A histidine lies at the heart of this site on a Burkholderiales histidine kinase, possibly a single domain of the protein. Leucines, a glycine and a valine surround it on a helical surface bordered by acidic side chains. The binder is a nanobody, numbered sequentially along its chain rather than by an antibody scheme.

Target sequence: MAMDKDTPRTQPPSLHQLTSAITEIHSSVQENCTEISALAQLALAAVHAPQEHHSQQALAHALRAIRDSADLLAGHVKVEARRVV

Starting nanobody: QVQLQESGGGLVQAGGSLRLSCTTSGFGQRLSVFSWFRQAPGEEREFVGAIRWTYGTTDYADSVKGRFTISRDNAKNTFYLQMNSLKTEDTAVYYCAKGRTYDLSPSEDKYDYWGQGTQVTVSS

Predicted starting complex, target first:
């Protein structure tokens, strides 16, 4: 059962807890950075077709999604790190 | 491209149970916080509960604690509101929502994406 972010640490983390946290952080960073890269490619495509009204909307959507993905990742990593440090 | 769709609403007698579903799509799904809100006629939208998709961590409004449970199914990109021991006061349109940040929050202004709502009516 995964540890809740709000549970205070009263003992040193086990090797299993450390391995689980590192594995989850690695997976989340890889997933979200891949998504951010794909969104950045969409934003670049919109920049290279600037005369379309839909290109401005696509750019705004991509940038908003990048911001949200980055903010979610930062929050998630903070919680995972606190489980073990 | 975030999309949310509620289903499972209906008419149920007091003391009964009902399960709502919310199918989700879009970027950042796994790390996101999702919530249920409800709105009775003439009332403001009220927080019901939230779930952080990673690990399934939940939080609930005091008015529904012990009666309602939120869960999710990764394979179906769907999260649920199981409502037990229903009361006439639970009659409302129920909305699912996706949050902007990682924090579980009861504030509707922290949720940028909303479904269209599903009606739950609890008769005495």
């Amino acid at each position: 059962m995964a540890m809740d972010k709000d549970t205070p640490r009263t003992q040193p983390p086990s090797l299993h807890q450390l391995t689980s946290a590192i594995t989850e952080i690695h997976s989340s960073v890889q997933e979200n950075c891949t998504e951010i890269s794909a969104l950045a490619q969409l934003a670049l495509a919109a920049v290279h077709a600037p005369q379309e009204h839909h290109s401005q909307q696509a750019l705004a959507h991509a940038l908003r999604a990048i911001r949200d993905s980055a903010d979610l990742l930062a929050g998630h990593v903070k919680v995972e790190a606190r489980r073990v440090v | 491209q975030v999309q949310l769709q509620e289903s499972g609403g209906g008419l149920v007698q007091a003391g009964g149970s009902l399960r709502l579903s919310c199918t989700t799509s879009g970027f950042g799904q796994r790390l996101s916080v999702f919530s249920w809100f409800r709105q009775a006629p003439g009332e403001e939208r009220e927080f019901v509960g939230a779930i952080r998709w990673t690990y399934g961590t939940t939080d609930y409004a005091d008015s529904v604690k012990g009666r309602f449970t939120i869960s999710r199914d990764n394979a179906k990109n769907t999260f649920y509101l199981q409502m037990n021991s229903l009361k006439t006061e639970d009659t409302a349109v129920y909305y699912c929502a996706k949050g902007r940040t990682y924090d579980l929050s009861p504030s509707e202004d922290k949720y940028d994406y909303w479904g269209q709502g599903t009606q739950v009516t609890v008769s005495s």

All structures and outcomes here are computed predictions, untested by experiment. At the start, binder L31, T54 and Y102 gather around that histidine, target H76, while binder R30, Y55 and Y113 reach the acidic border. Each design is made from, and compared with, the best so far, called the working design.

## Design 1: L31T + R100H

Per the model, L31T + R100H probably leaves affinity about the same. In CDR1, T31 keeps the leucine's contacts with target L72, L73 and H76 and adds a hydrogen bond to target N32. In CDR3, H100 rests against target D68, which the arginine only grazed. However, the binder shifts and loses hydrogen bonds to target S28, E35 and H76, which may cancel the gains. Neither mutation is kept.

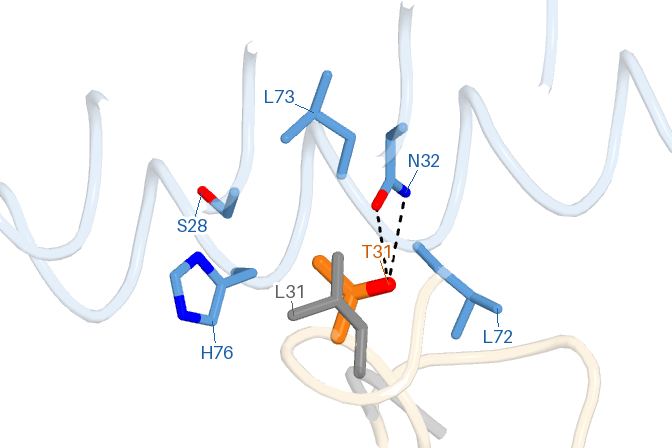
L31T is shown with the old side chain in gray, the new one in orange, and target S28, N32, L72, L73 and H76 in blue. Here and below, any dashes link polar atoms that lie close in one sampled model; the text goes by what most predictions agree on, which may be fewer bonds.

## Design 2: T101W + Y113K

In this prediction, T101W + Y113K renders the binder far less sticky, and the pair is dropped. Beforehand, CDR3 residue T101 brushes target L72 and Y113 hydrogen-bonds to target D68; afterward, the binder cannot be placed reliably. Lysine might seem a good partner for aspartate, but the lost tyrosine or the bulky tryptophan could outweigh that attraction.

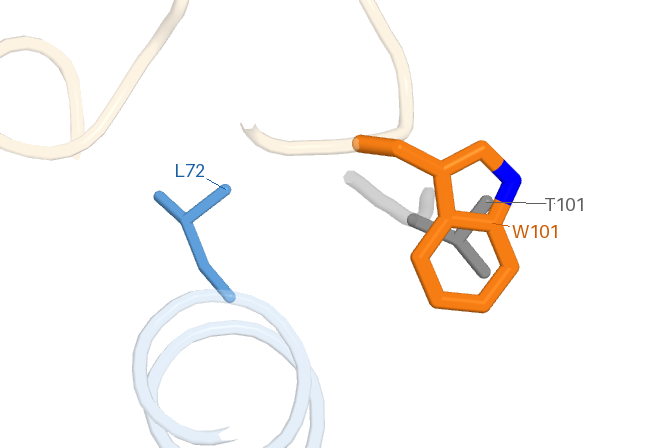
T101W is shown beside target L72.

## Design 3: T101Y + Y102T

If T101Y + Y102T is introduced, binding is expected to weaken sharply. The pair effectively moves a ring one step along CDR3, away from position 102, where it covers target G75, H76 and V79 and hydrogen-bonds to the histidine. No dependable complex emerges, suggesting that a neighbouring ring cannot stand in for it. The starting nanobody remains the working design.

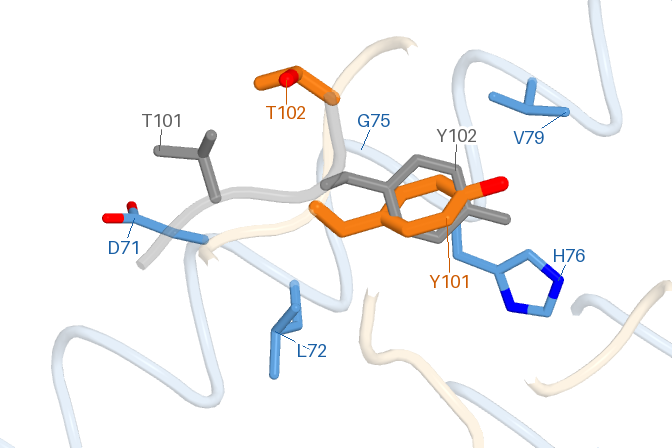
T101Y + Y102T is shown with target D71, L72, G75, H76 and V79.

## Design 4: R100H

The binder with R100H alone is predicted to roughly match the working design. Histidine again settles against target D68, where arginine made only glancing contact, and binder Y102 gains contact with target L72. The arginine had no salt bridge to lose, which may explain why its charge is dispensable. The mutation is not retained.

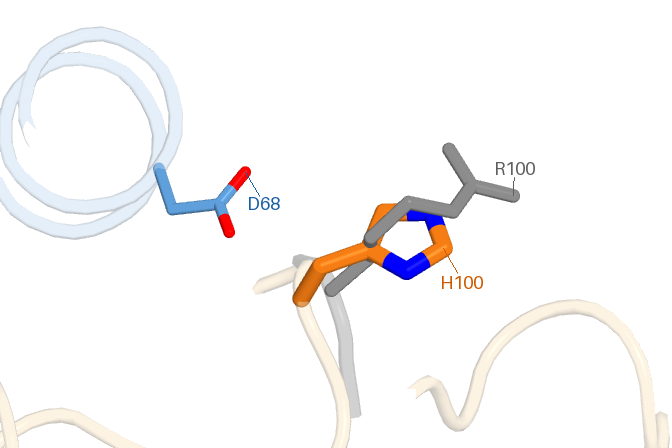
R100H is shown beside target D68.

## Design 5: L31T + R100H + D112S

According to the model, L31T + R100H + D112S probably boosts affinity. T31 again hydrogen-bonds to target N32, and H100 lies against target D68. In CDR3, D112 held a negative charge near that same aspartate, whereas neutral S112 merely skims it. Elsewhere, target E31 loses its salt bridge with binder R30 and gains a backbone hydrogen bond with binder Q29.

Only D112S separates this design from design 1, so it accounts for the gain in this setting, plausibly by relieving charge repulsion. All three mutations enter the working design.

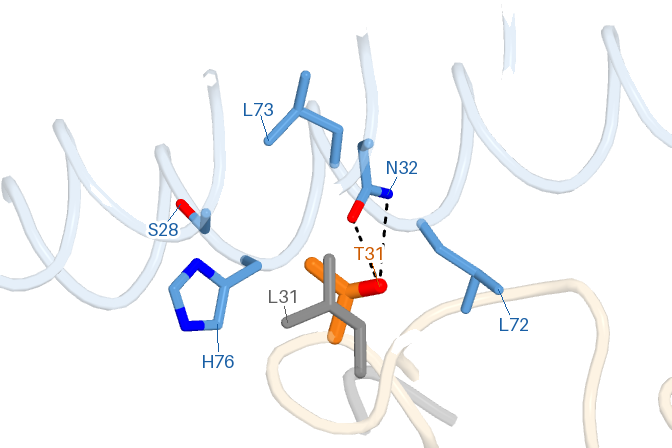
L31T is shown among target S28, N32, L72, L73 and H76.

## Design 6: R30L + Y102F

As modelled, R30L + Y102F makes the binder much less sticky. R30 in CDR1 had formed a salt bridge with target E24 and lain along target S27, S28 and E31, a polar patch ill suited to leucine. Phenylalanine preserves the ring of binder Y102 but lacks its hydroxyl. The new binding geometry is uncertain, either loss could matter, and both mutations are discarded.

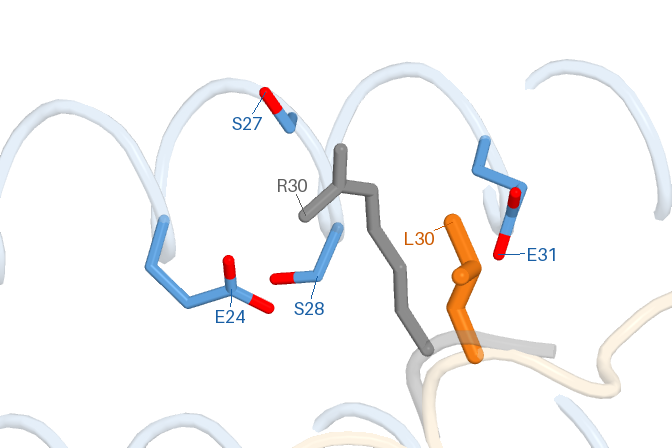
R30L is overlaid on the earlier design's pose, near target E24, S27, S28 and E31.

## Design 7: R30Y + Y102T + S112H

With R30Y + Y102T + S112H introduced, predicted binding falls steeply. The binder gives up the charge facing target E24 and the ring covering target G75, H76 and V79, while adding bulk near target D68. No trustworthy pose results, and the effects cannot be separated. The working design stands.

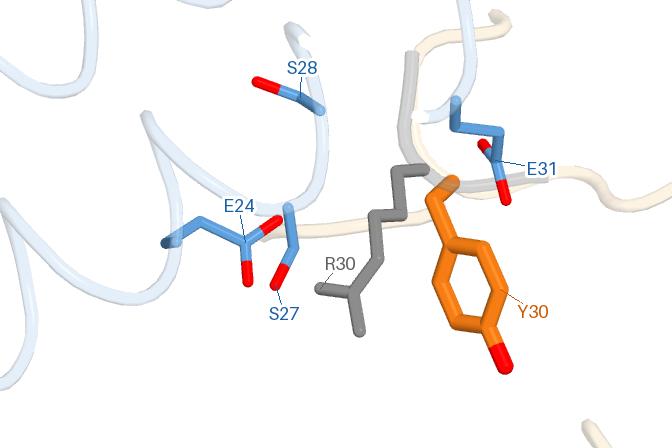
R30Y is superimposed on the earlier design's pose, with target E24, S27, S28 and E31.

## Design 8: Y55R + H100R + T101G

The binder with Y55R + H100R + T101G is predicted to fall far short of the working design and is set aside. Y55 in CDR2 had hydrogen-bonded to target E80 and leaned on target R83, while H100 met target D68 and T101 grazed target L72. The variant has no well-defined placement. Repulsion between R55 and target R83, or a loop loosened by glycine, may contribute; the exchange at position 100 made little difference earlier.

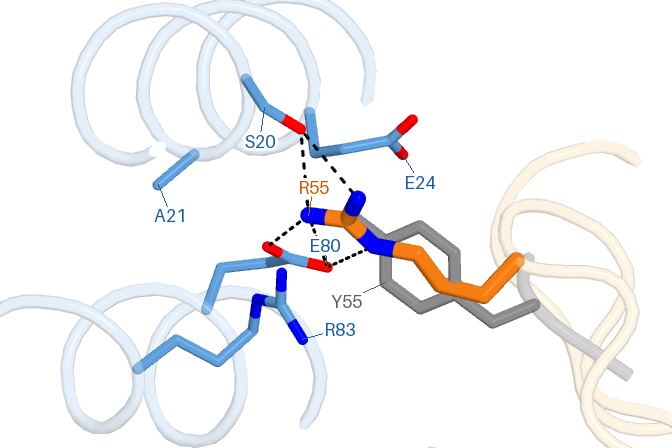
Y55R is shown with target S20, A21, E24, E80 and R83.

## Design 9: R30E + T101I

Per the model, R30E + T101I probably lowers affinity greatly, and neither mutation is kept. Glutamate replaces the salt-bridging arginine beside target E24 and E31, making repulsion a likely cause. However, the complex is unresolved, and the isoleucine replacing threonine near target L72 may share responsibility.

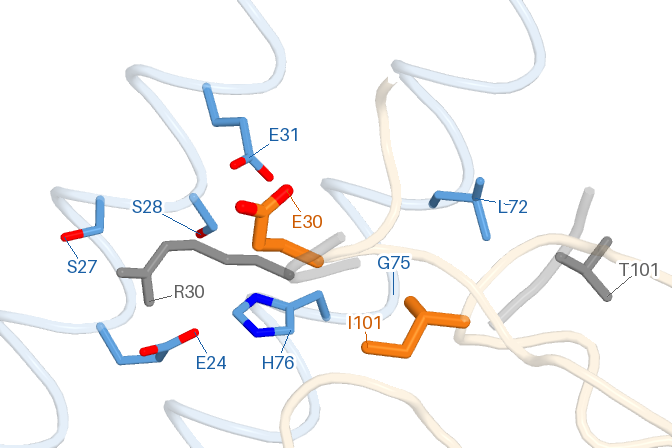
R30E + T101I is laid onto the earlier design's pose, with target residues including E24, E31, L72 and H76.

## Design 10: T31I + T101M

In the computed comparison, T31I + T101M renders the binder less sticky. I31 still contacts target L72, L73 and H76 but loses the hydrogen bond to target N32, and M101 skims target L72 just as threonine did. Binder F27 gains contacts with target A65, D68 and S69, while binder R30 loses those with target S27 and S28. The missing hydroxyl or the rearranged CDR1 contacts may explain the decline, though methionine's part is unknown. The pair is dropped.

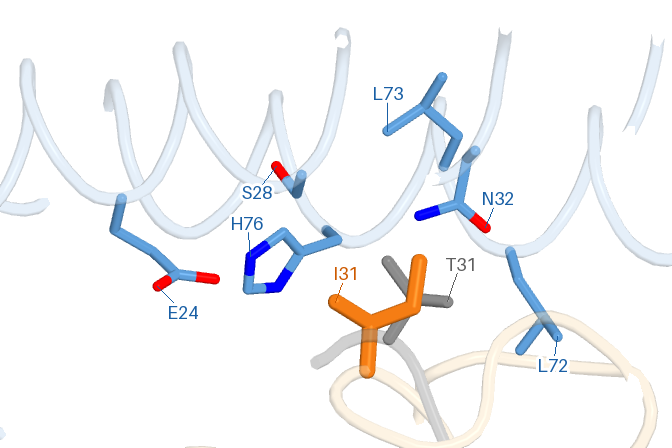
T31I is shown with target E24, S28, N32, L72, L73 and H76.

## Design 11: G28D + Y102P + S112T

If G28D + Y102P + S112T is introduced, binding is expected to become far weaker. G28 lay at the fringe of target E31 and E35, where an aspartate could be repelled. Proline removes the ring over target H76 and constrains CDR3, while threonine adds a methyl group near target D68. No reliable structure distinguishes these possibilities, and none of the mutations is kept.

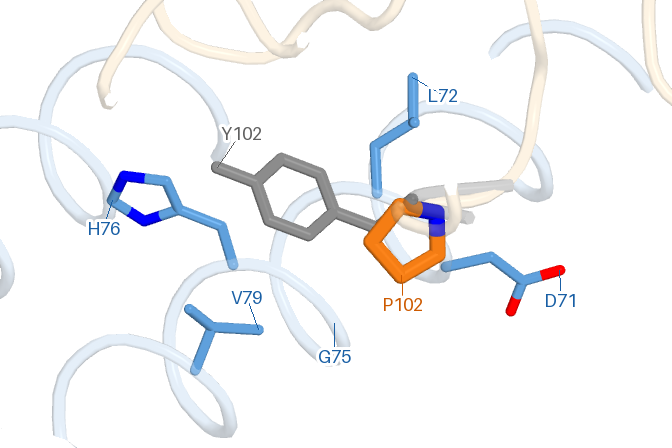
Y102P is overlaid on the earlier design's pose, with target D71, L72, G75, H76 and V79.

## Design 12: Y55N

The binder with Y55N underperforms the working design by a wide predicted margin and is discarded. This mutation alone leaves the binding mode uncertain. Asparagine can form hydrogen bonds, but it probably lacks the reach and broad face that tyrosine offers to target E80 and R83.

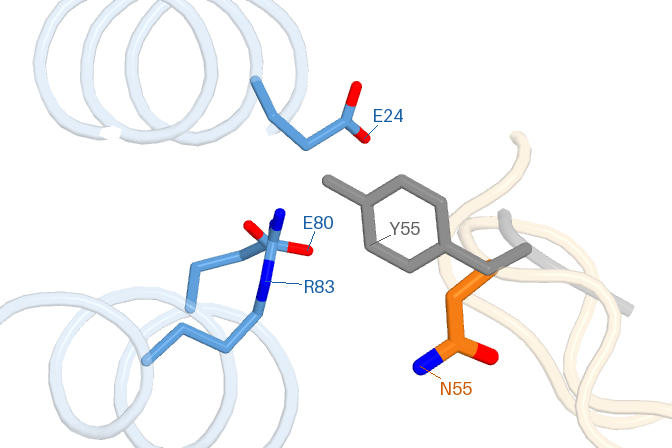
Y55N is shown with target E24, E80 and R83.

## Design 13: Q29L + F34L

By the model's estimate, Q29L + F34L probably raises affinity. L29 gives up the glutamine's backbone hydrogen bond to target E31 and makes no lasting contact, and position 34 has none before or after. Nearby, binder G28 regains a backbone hydrogen bond to target E35, and R30 recovers its salt bridge with target E31. One or both leucines may therefore act by shaping CDR1. Both join the working design.

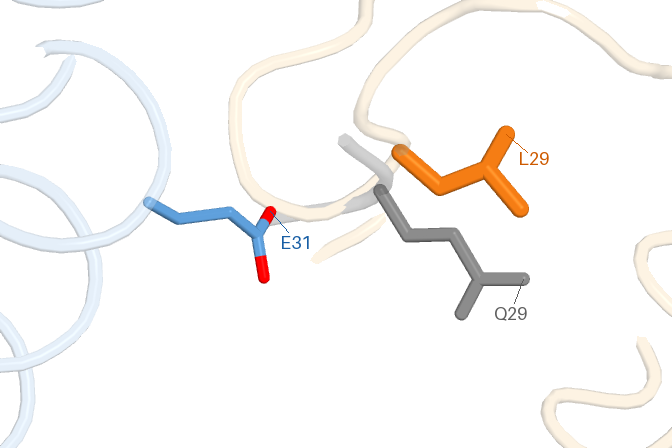
Q29L is shown near target E31.

## Design 14: G26A + Y113F

In this prediction, G26A + Y113F leaves the binder far less sticky. A26 loses the glycine's faint contact with target E35. Binder Y113 by now only grazes target R64 and D68, and F113 instead rests on target A65. Binder F27 gains contact with target E35 as R30 loses contact with target S28. These modest changes do not explain so large a decline. The pair is rejected.

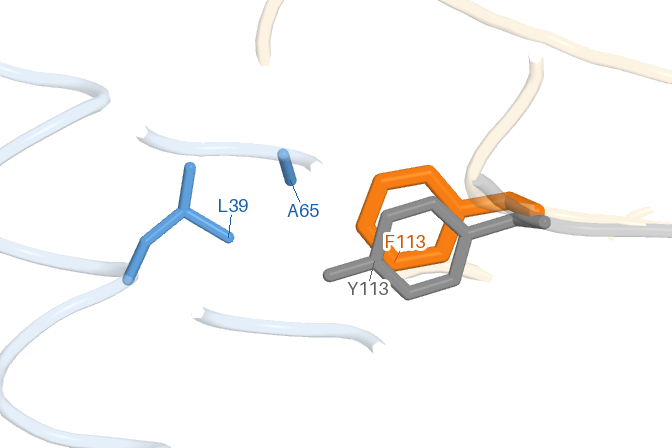
Y113F is shown near target L39 and A65, with the old binder laid onto the new pose.

## Design 15: Y102N

Introducing Y102N is expected to weaken binding severely. The tyrosine had spanned target G75, H76 and V79 and hydrogen-bonded to the histidine; with asparagine, no convincing complex forms. A glycine leaves a flat opening on a helix, which a ring can probably fill better than asparagine, threonine or proline. Y102 stays.

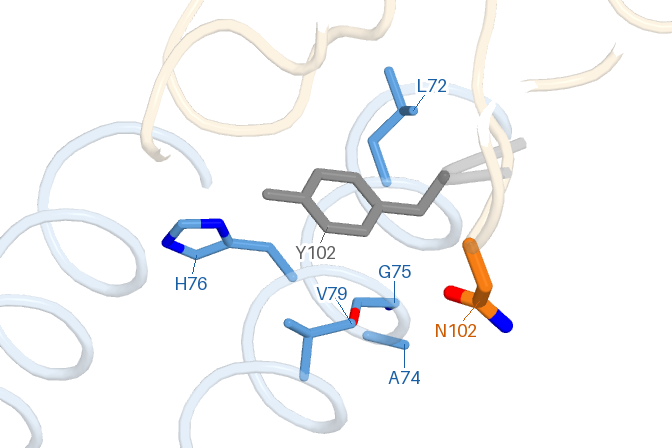
Y102N is superimposed on the earlier design's pose, with target L72, A74, G75, H76 and V79.

## Design 16: R52Y

The binder with R52Y is predicted to trail far behind the working design. R52 in CDR2 makes only slight contact with target V79, so its contacts do not explain why the variant lacks a settled pose. A rigid ring might disturb the neighbouring loops. The arginine is retained.

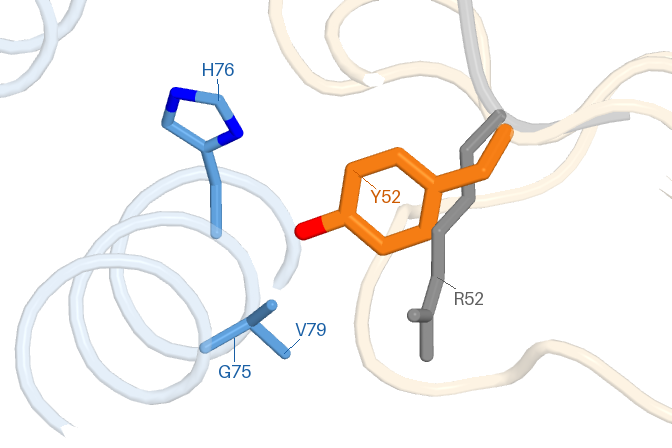
R52Y is overlaid on the earlier design's pose, near target G75, H76 and V79.

## Design 17: S107D

Per the model, S107D probably boosts affinity, and it enters the working design. Neither serine nor aspartate at this CDR3 position touches the target consistently, so contacts offer no explanation. An effect on loop shape or longer-range electrostatics is possible.

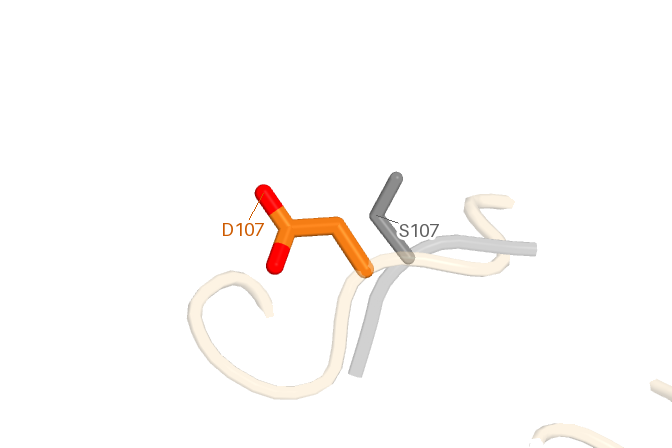
S107D is shown with no target residue close enough to be drawn.

## Design 18: G99V

As computed, G99V renders the binder much less sticky and is not kept. G99, near the start of CDR3, lightly touches target L72, and the valine variant cannot be positioned with confidence. A branched side chain may crowd the interface or prevent a backbone shape that glycine allows.

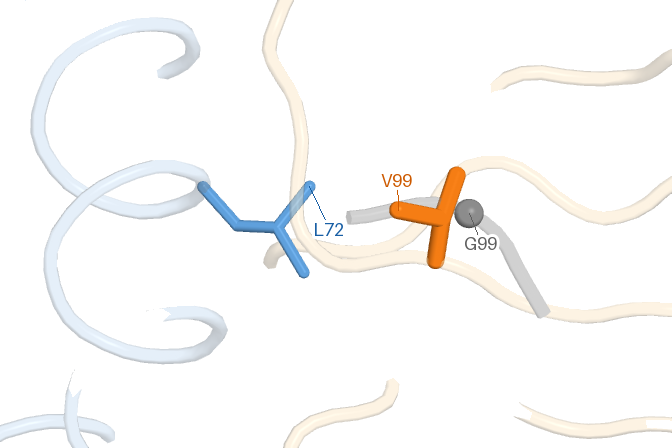
G99V is laid onto the earlier design's pose, beside target L72.

## What the target favors

Design 17 is the best overall and is predicted to bind far better than the starting nanobody. It carries Q29L + L31T + F34L + R100H + S107D + D112S.

Final nanobody: QVQLQESGGGLVQAGGSLRLSCTTSGFGLRTSVLSWFRQAPGEEREFVGAIRWTYGTTDYADSVKGRFTISRDNAKNTFYLQMNSLKTEDTAVYYCAKGHTYDLSPDEDKYSYWGQGTQVTVSS

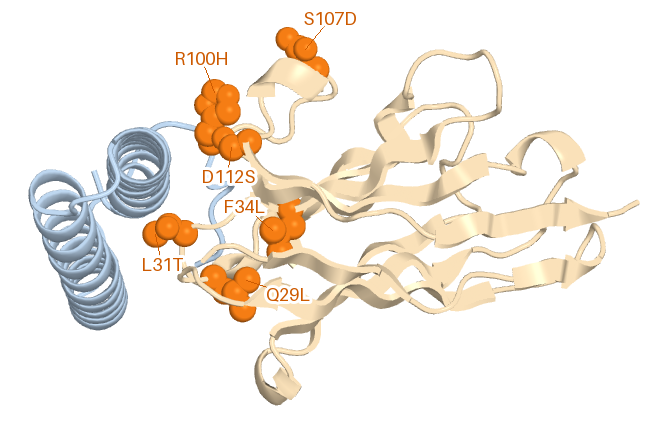
The final complex is shown with the target in pale blue, the binder in pale orange, and side chains that differ from the start as orange spheres.

The predictions favor tyrosines around target H76. Binder Y102 covers target G75, H76 and V79, while binder Y55 ends up against target H76 and V79 and hydrogen-bonds to target E80. Replacing either with asparagine alone sharply weakens predicted binding. Binder T54 also rests on the histidine, and T31 links the target's leucine patch to its N32, although leucine at position 31 fares similarly.

Along the acidic border, the predictions favor positive or neutral partners. Binder R30 pairs with target E24 and E31, and the backbone of G28 bonds to target E35. Every design replacing either fares poorly, though always with other mutations present. Target D68 accepts histidine or arginine at binder position 100 and prefers serine to aspartate at 112, where the serine ultimately hydrogen-bonds to it.

Behind the interface, the predictions favor keeping binder R52 and G99 and adopting D107 and the L29 and L34 pair, despite little direct contact and the proximity of R52 to positively charged target K5. Keeping binder G26, T101 and Y113 is also prudent, although none is tested alone. The changes to avoid, on these predictions, are shrinking the central tyrosines, placing acidic side chains opposite the target's own, and adding bulk at position 99.